# Side-chain substitutions in a minibinder against an archaeal flavin-nucleotide-binding protein

The surface that the binder covered on its target, an archaeal flavin-nucleotide-binding protein, was largely helical and rich in charged side chains, with adjoining loops and a small stretch of strand.

The target had this sequence: MRRADKEISDPDEIRRALKGTQYMTLAMVKEGEPYLVSLSHGYDEERNSLYFHSASEGKKLDYMRASPSVWGQVVVDHGYAEDECTHRYATVMFKGRVRFLESLEDKRRAFSTMINQLDPNPEPLLKRLLNSEGLKTTVVGEIQIEKVTGKKSPGIVI

The 88-residue starting minibinder had this sequence: MYVEYVVERGGEKFFVSIEEMGDEIMIMIASDEILFVLFIKASPEITLESLKKIVEDFVNAYKSGKAREFVEKLRKQPNVAFVYIQRR

Backbone model:
């Protein structure tokens, strides 16, 4: 039995988990059927939003268009605790609403946020991407966070 | 136009690139702590010196704790197509 997880009550820990992770798992439902995907993300602190991008077609888009309310999580993995048969981790779970971005300005913001978070050397990719014709046709989603909770193993600091 | 250089302030290095991209000019400024991206509409009145002044003004604003105010002023200008700042 694992020791009781602590609720993450500090908003700054929640923000650091969202910024310090590179992909999220999203849960969606269409006609009572659940579906899960893992997507690279970027966290926009000013809007309290998570961004993702997608090819123009796919099952996740069908689900999100049918019901834009999603749940998701990010996991900060601190490894397996030998001799305790448990993992040490932090998780932030969120509920949000998906909208698809249309303007070039919104898409530039989303990609700047994602690539700055994901790529250790973001400048070359940003130069190529932010003025590309492909950006105009890429599907970009924003998940406006409506609820957020966090849990962590004892002793973890995010 | 395509220019890259480094600005040093208070022990922090800011990597700068300025590049024409179609009918816009991109200014990108990056350090270990921050990313700033600006796209402005190109015009014949814009000089490299004026673009470098924007870089200096941003770096000074950032080091004074006023980067957000600087960005908000830029966002209001009609020739600014996109402006973005985020901590790393």
């Amino acid at each position: 039995m694992r020791r009781a997880d602590k609720e993450i009550s500090d908003p700054d820990e929640i923000r650091r988990a969202l910024k310090g992770t590179q992909y999220m798992t999203l849960a969606m439902v269409k006609e009572g059927e659940p579906y899960l995907v893992s997507l690279s993300h970027g966290y926009d602190e000013e809007r309290n939003s998570l961004y993702f991008h997608s090819a123009s077609e796919g099952k996740k888009l069908d689900y999100m268009r049918a019901s834009p309310s999603v749940w998701g999580q990010v996991v900060v993995d601190h490894g397996y605790a030998e001799d305790e048969c448990t993992h040490r981790y932090a998780t932030v779970m969120f509920k949000g609403r998906v909208r698809f971005l249309e303007s070039l300005e919104d898409k530039r913001r989303a990609f700047s946020t994602m690539i700055n978070q994901l790529d250790p050397n973001p400048e070359p990719l940003l130069k190529r991407l932010l003025n590309s014709e492909g950006l105009k046709t890429t599907v970009v989603g924003e998940i406006q966070i409506e609820k957020v909770t966090g849990k962590k193993s004892p002793g973890i600091v995010i | 136009m395509y220019v890259e250089y480094v600005v040093e302030r208070g022990g922090e290095k800011f990597f700068v690139s300025i590049e024409e991209m179609g009918d816009e000019i991109m200014i990108m400024i990056a350090s270990d702590e921050i990313l700033f991206v600006l796209f402005i509409k190109a015009s014949p009145e814009i000089t490299l010196e004026s673009l470098k002044k924007i870089v200096e003004d941003f770096v000074n604003a950032y080091k004074s704790g006023k980067a957000r105010e600087f960005v908000e002023k830029l966002r209001k200008q009609p020739n600014v197509a996109f402006v973005y700042i985020q901590r790393r």

On the target, one helical stretch presented Glu105, Arg108, Arg109, Ser112, Thr113 and Asn116. A loop led from there to a second, carrying Pro122, Glu123, Leu126, Lys127 and Leu130. The binder met this surface mainly with its five β-strands.

Nothing was measured experimentally, and all structures and effects on binding were predicted by computation. Each design was made from the running best and compared with it.

## M28V

The predicted consequence of M28V for complex formation was a gain. On the binder's third strand, valine lay against target Glu123 and Leu126, as methionine had. Nearby, binder Ser17 switched its hydrogen bond from target Lys127 to Glu123, and binder Glu4 lost its salt bridge to that lysine. The contacts offered no clear explanation, although valine's preference for strands may have helped. M28V was carried forward.

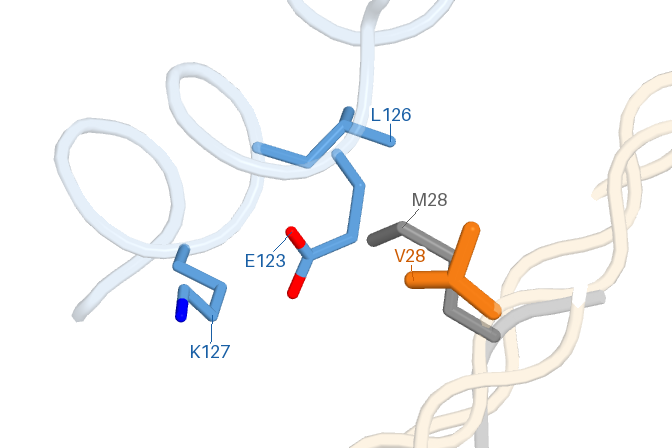
M28V beside target Glu123, Leu126 and Lys127, with the old side chain in gray, the new one in orange and target residues in blue. Dashes in these pictures mark polar contacts in a single prediction; a bond that most other predictions lack is treated as absent in the text.

## F82Q

Introduced into the binder, F82Q severely compromised the predicted affinity. Phe82, on the fifth strand, had rested against target Glu105, Arg108 and Arg109. Glutamine hydrogen-bonded to the Glu105 backbone but left both arginines. A broad ring probably suited their long side chains better than a small amide did.

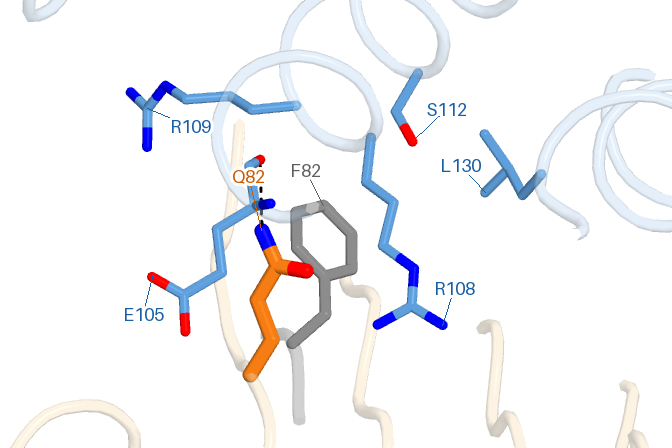
F82Q with target Glu105, Arg108 and Arg109.

## G10E

No appreciable effect on affinity was expected from G10E. Neither glycine nor glutamate at this binder loop position made lasting contact with the target, so the added charge presumably had no partner there. The substitution was not retained.

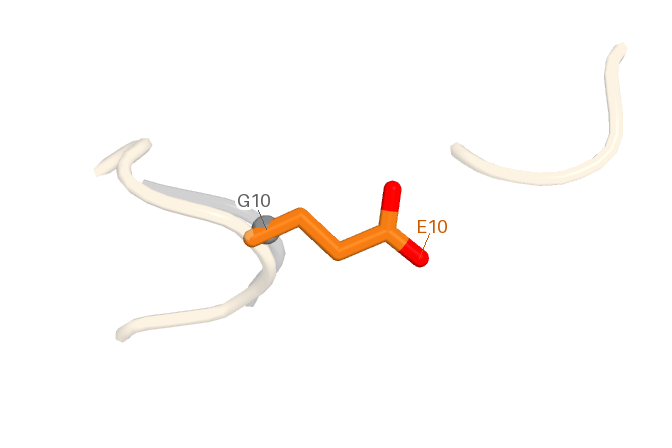
G10E, with no target residue near enough to be drawn.

## S17D+Y84D

The modelled interaction of the S17D+Y84D variant lost much strength against the running best. On the fifth strand, binder Tyr84 had covered target Arg109, Ser112 and Thr113, hydrogen-bonding to the threonine's side chain and backbone, whereas aspartate only grazed Arg109 and Ser112. On the second strand, Asp17 formed a salt bridge with target Lys127, but put a negative charge beside target Glu123, serine's former hydrogen-bond partner. Either substitution could have contributed.

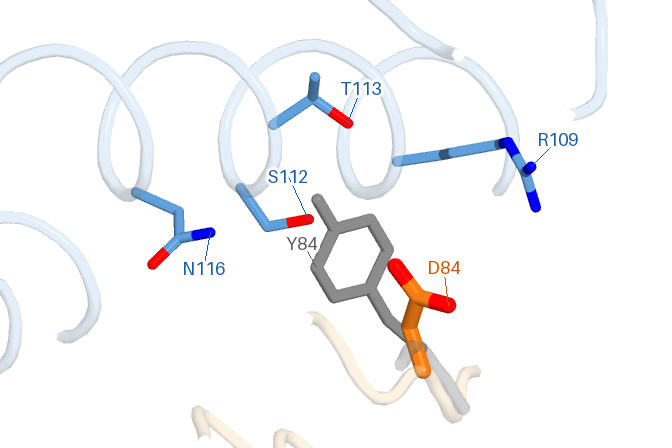
Y84D with target Arg109, Ser112, Thr113 and Asn116.

## L35A+A81L

With L35A+A81L, the binder was predicted to grip the target far worse. Leu35, on the fourth strand, had reached target Asn116 and Leu126, but alanine reached only Asn116. On the fifth strand, Ala81 had brushed target Arg108, and its replacement found no steady partner. Losing the hydrophobic contact with Leu126 was a plausible cause, though the substitutions were not separated.

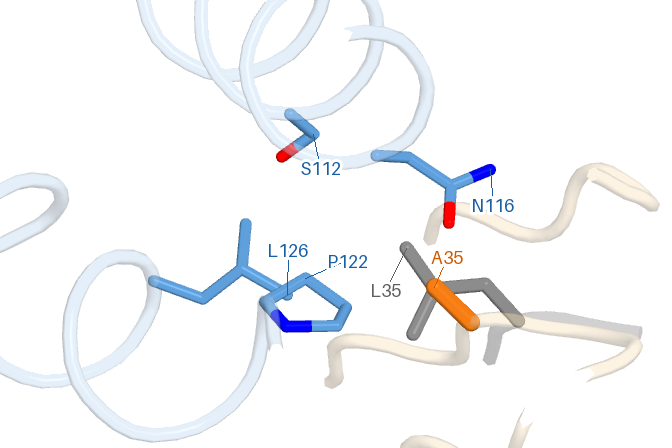
L35A with target Asn116, Pro122 and Leu126.

## Y84D+R87Y

For complex formation, the computed consequence of Y84D+R87Y was a large loss. Binder Asp84 again gave up the tyrosine's packing and hydrogen bonds. Further along the fifth strand, Arg87 had made a salt bridge with target Glu45 and used its backbone to hydrogen-bond to target Lys19 and Asn116. Tyrosine kept only faint contact with the latter pair. Removing a positive charge from beside target Arg15 apparently did not offset these combined losses.

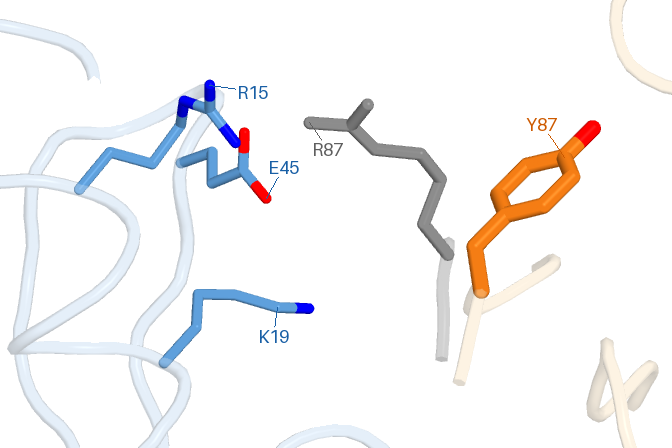
R87Y with target Arg15, Lys19 and Glu45.

## M26E

Placed in the binder, M26E gave a greatly reduced predicted affinity. Met26, on the third strand, had lain along target Lys127, while glutamate only skimmed target Leu126, Lys127 and Leu130. It formed no salt bridge with the lysine, although binder Glu4 regained one. This position probably faced the lysine's hydrocarbon stem and the neighbouring leucines, a poor setting for a carboxylate.

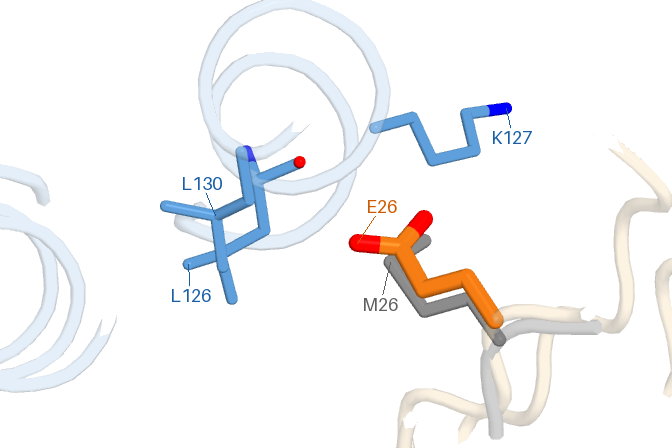
M26E with target Leu126, Lys127 and Leu130.

## M26L+L35F

The expected effect of M26L+L35F on affinity was strongly detrimental. Binder Leu26 preserved the contact with target Lys127, and binder Phe35 kept target Asn116 and Leu126 while adding Pro122. Elsewhere, binder Ser17 lost its hydrogen bond to target Glu123. The contacts at the substituted positions did not explain so large a decline.

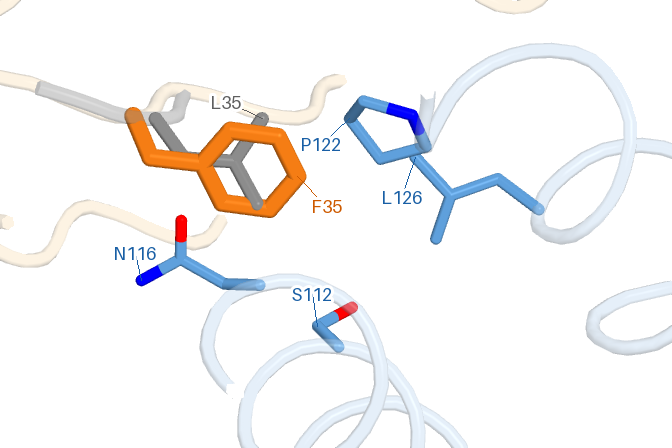
L35F, from M26L+L35F, with target Asn116, Pro122 and Leu126.

## V28I+Q86W

The V28I+Q86W variant made a far weaker predicted interaction than the running best. Binder Ile28 met target Lys127 instead of Glu123 and Leu126. On the fifth strand, Gln86 had hydrogen-bonded to the backbone of target Tyr43, whereas tryptophan leaned on target Lys19 and Asn116. Both larger side chains thus changed partners, and either might have disturbed the fit.

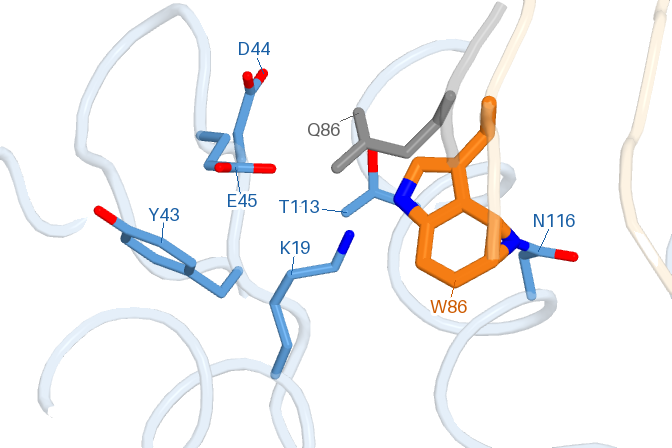
Q86W with target Lys19, Tyr43 and Asn116.

## I46V+R88Q

With I46V+R88Q, the binder's modelled grip was much poorer. Its loop position 46 had no persistent target contact before or after. Its terminal Arg88, however, had hydrogen-bonded to target Asn116 and the backbone of Asp119 and Pro120, and had rested on Pro122. Glutamine retained only a glancing contact with Asn116. The loss of arginine's reach and hydrogen-bond donors seemed the likelier cause, although an effect of Val46 on the fold could not be excluded.

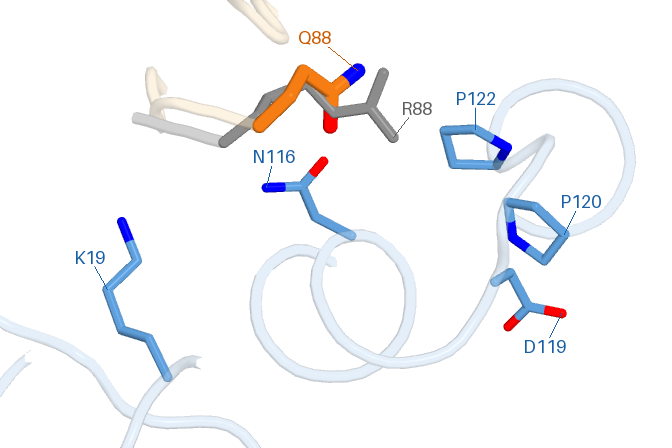
R88Q with target Asn116, Asp119, Pro120 and Pro122.

## L35F

On its own, L35F brought a large predicted loss in complex formation. The ring again added target Pro122 to leucine's contacts with Asn116 and Leu126. Meanwhile, binder Arg88 lost its hold on target Pro120 and Pro122, and the backbone of binder Arg87 lost its hydrogen bond to Asn116. The bulkier residue may have crowded the binder's C-terminus, and it could also have sufficed to explain the M26L+L35F result.

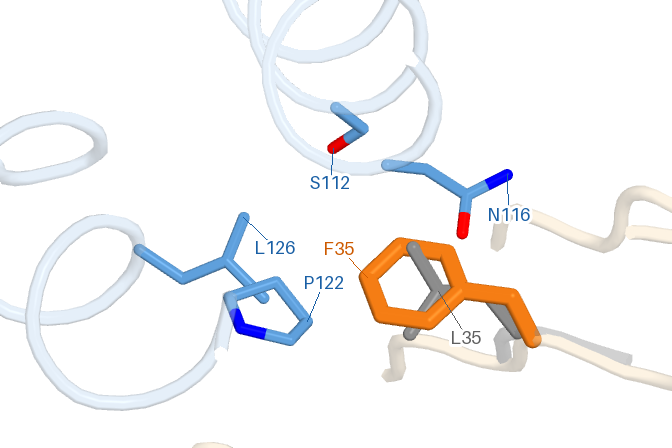
L35F with target Ser112, Asn116, Pro122 and Leu126.

## F82E

Introducing F82E left the computed affinity badly compromised. The variant could not be placed reliably on the target, so its contacts were unknown. Glutamate might have seemed a match for target Arg108 and Arg109, but target Glu105 was also close. As with glutamine, removal of the ring that had covered these residues was a likely cause.

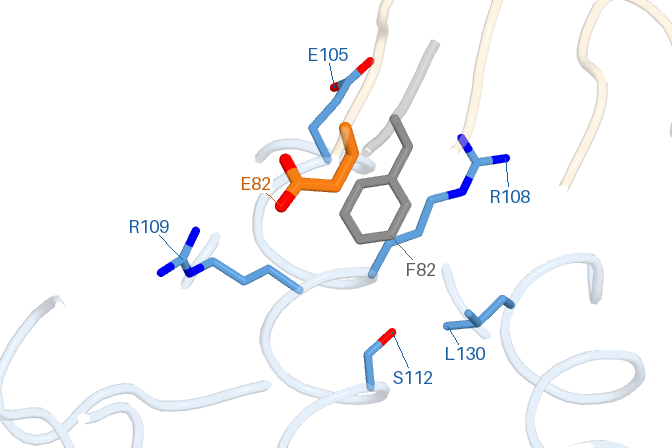
F82E with target Glu105, Arg108 and Arg109.

## V16A+Q86R

The predicted effect of V16A+Q86R on affinity was beneficial. Binder Arg86 exchanged glutamine's hydrogen bond to the target Tyr43 backbone for salt bridges with target Asp44 and Glu46. It also came near the like charge of target Arg109, and binder Arg87 lost its links to target Lys19 and Glu45. Position 16, on the binder's second strand, made no steady target contact in either form. The new charge pairing was the likelier source of the gain, but it was not tested alone. Both substitutions were carried forward.

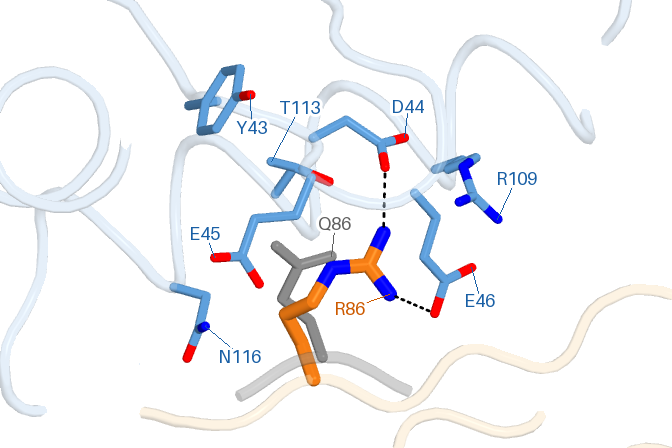
Q86R with target Tyr43, Asp44, Glu46 and Arg109.

## A30Y

The computed interaction of the A30Y variant gained strength over the running best. In that design, Ala30 on the third strand had made no lasting contact with the target. Tyrosine hydrogen-bonded to target Asn121 and settled against Pro122, while binder Phe15 lost contact with target Glu123. Aromatic rings often pair well with proline, and this one appeared to extend the interface toward the target loop. A30Y was retained.

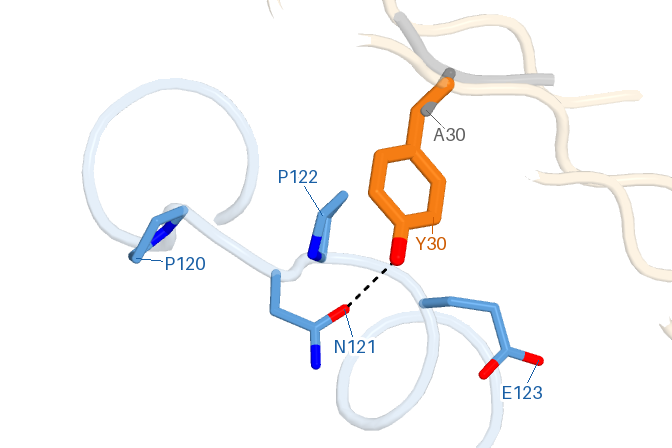
A30Y with target Pro120, Asn121, Pro122 and Glu123.

## Y84N

With Y84N, the binder was expected to hold the target far less well. Asparagine scarcely reached target Arg109 and Ser112, and lost the tyrosine's hydrogen bonds to Thr113. Binder Arg86 took up contact with that threonine but gave up its salt bridge to target Glu46. This single substitution isolated the importance of Tyr84, and suggested that the earlier aspartate variants had suffered at least partly from the missing tyrosine, whatever their charge added.

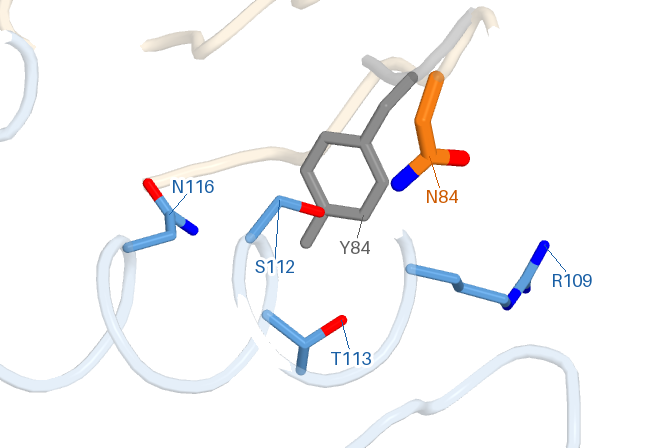
Y84N with target Arg109, Ser112 and Thr113.

## Y30D

The modelled consequence of Y30D for complex formation was a heavy loss. No dependable bound arrangement emerged, so new contacts could not be assigned. The substitution removed the tyrosine that had engaged target Asn121 and Pro122, and may also have introduced repulsion from target Glu123.

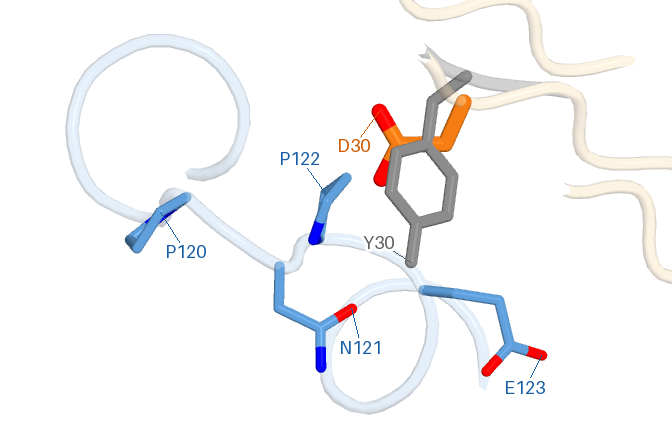
Y30D laid onto the earlier design's pose, with target Asn121, Pro122 and Glu123.

## E24R+F39Y

Introduced together, E24R+F39Y sharply lowered the predicted affinity, and the binder's placement became uncertain. Glu24, on its third strand, had formed a salt bridge with target Arg108, while Phe39, on its fourth, had lain against target Arg108 and Leu130. The charge reversal could have repelled the arginine, and the added hydroxyl may have fitted poorly beside the leucine, but their effects could not be separated. Neither was kept.

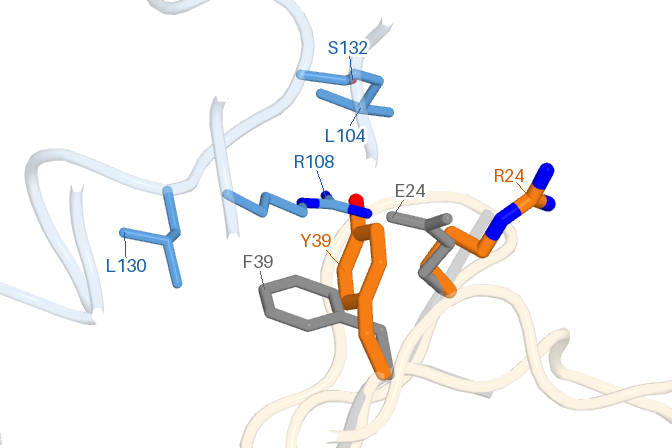
E24R+F39Y laid onto the earlier design's pose, with target Leu104, Arg108, Leu130 and Ser132.

## The resulting binder and the target's preferences

The best design overall was V16A+M28V+A30Y+Q86R, which was predicted to bind far better than the starting minibinder, with a confidently modelled interface.

Its sequence was: MYVEYVVERGGEKFFASIEEMGDEIMIVIYSDEILFVLFIKASPEITLESLKKIVEDFVNAYKSGKAREFVEKLRKQPNVAFVYIRRR

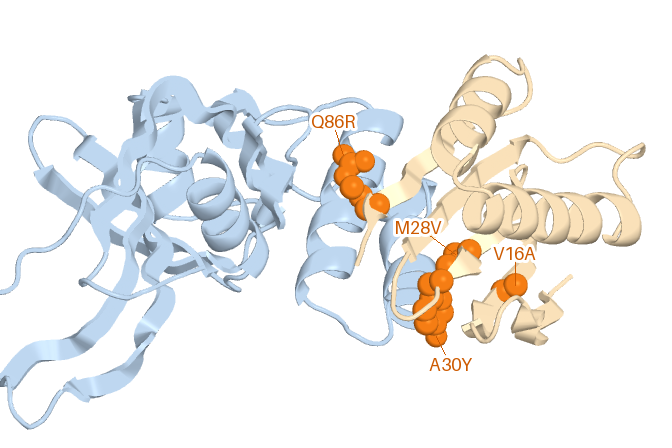
The whole final complex, with the target in pale blue, the binder in pale orange and the side chains that differ from the start as orange spheres.

Although the target surface was highly charged, the predictions favored aromatic and hydrophobic side chains over its helices. The clearest cases were binder Phe82, across target Glu105, Arg108 and Arg109, and binder Tyr84, which combined packing with hydrogen bonds to target Thr113. Binder Tyr30 made a similar combination at target Asn121 and Pro122. Around target Leu126 and Lys127, the preferred binder residues were nonpolar and moderate in size: Met26, Val28 and Leu35.

Charged binder residues appeared to suit the margins, with Arg86 beside target Asp44 and Glu46, Arg88 at the backbone of target Asp119 and Pro120, and Glu24, supported by Phe39, at target Arg108. These preferences were less certain because they rested on paired substitutions. The predictions argued against replacing the binder's rings at 30, 82 and 84 with smaller polar or acidic groups, against an acid at 26, and against enlarging Leu35 to phenylalanine, even though that ring reached more of the target.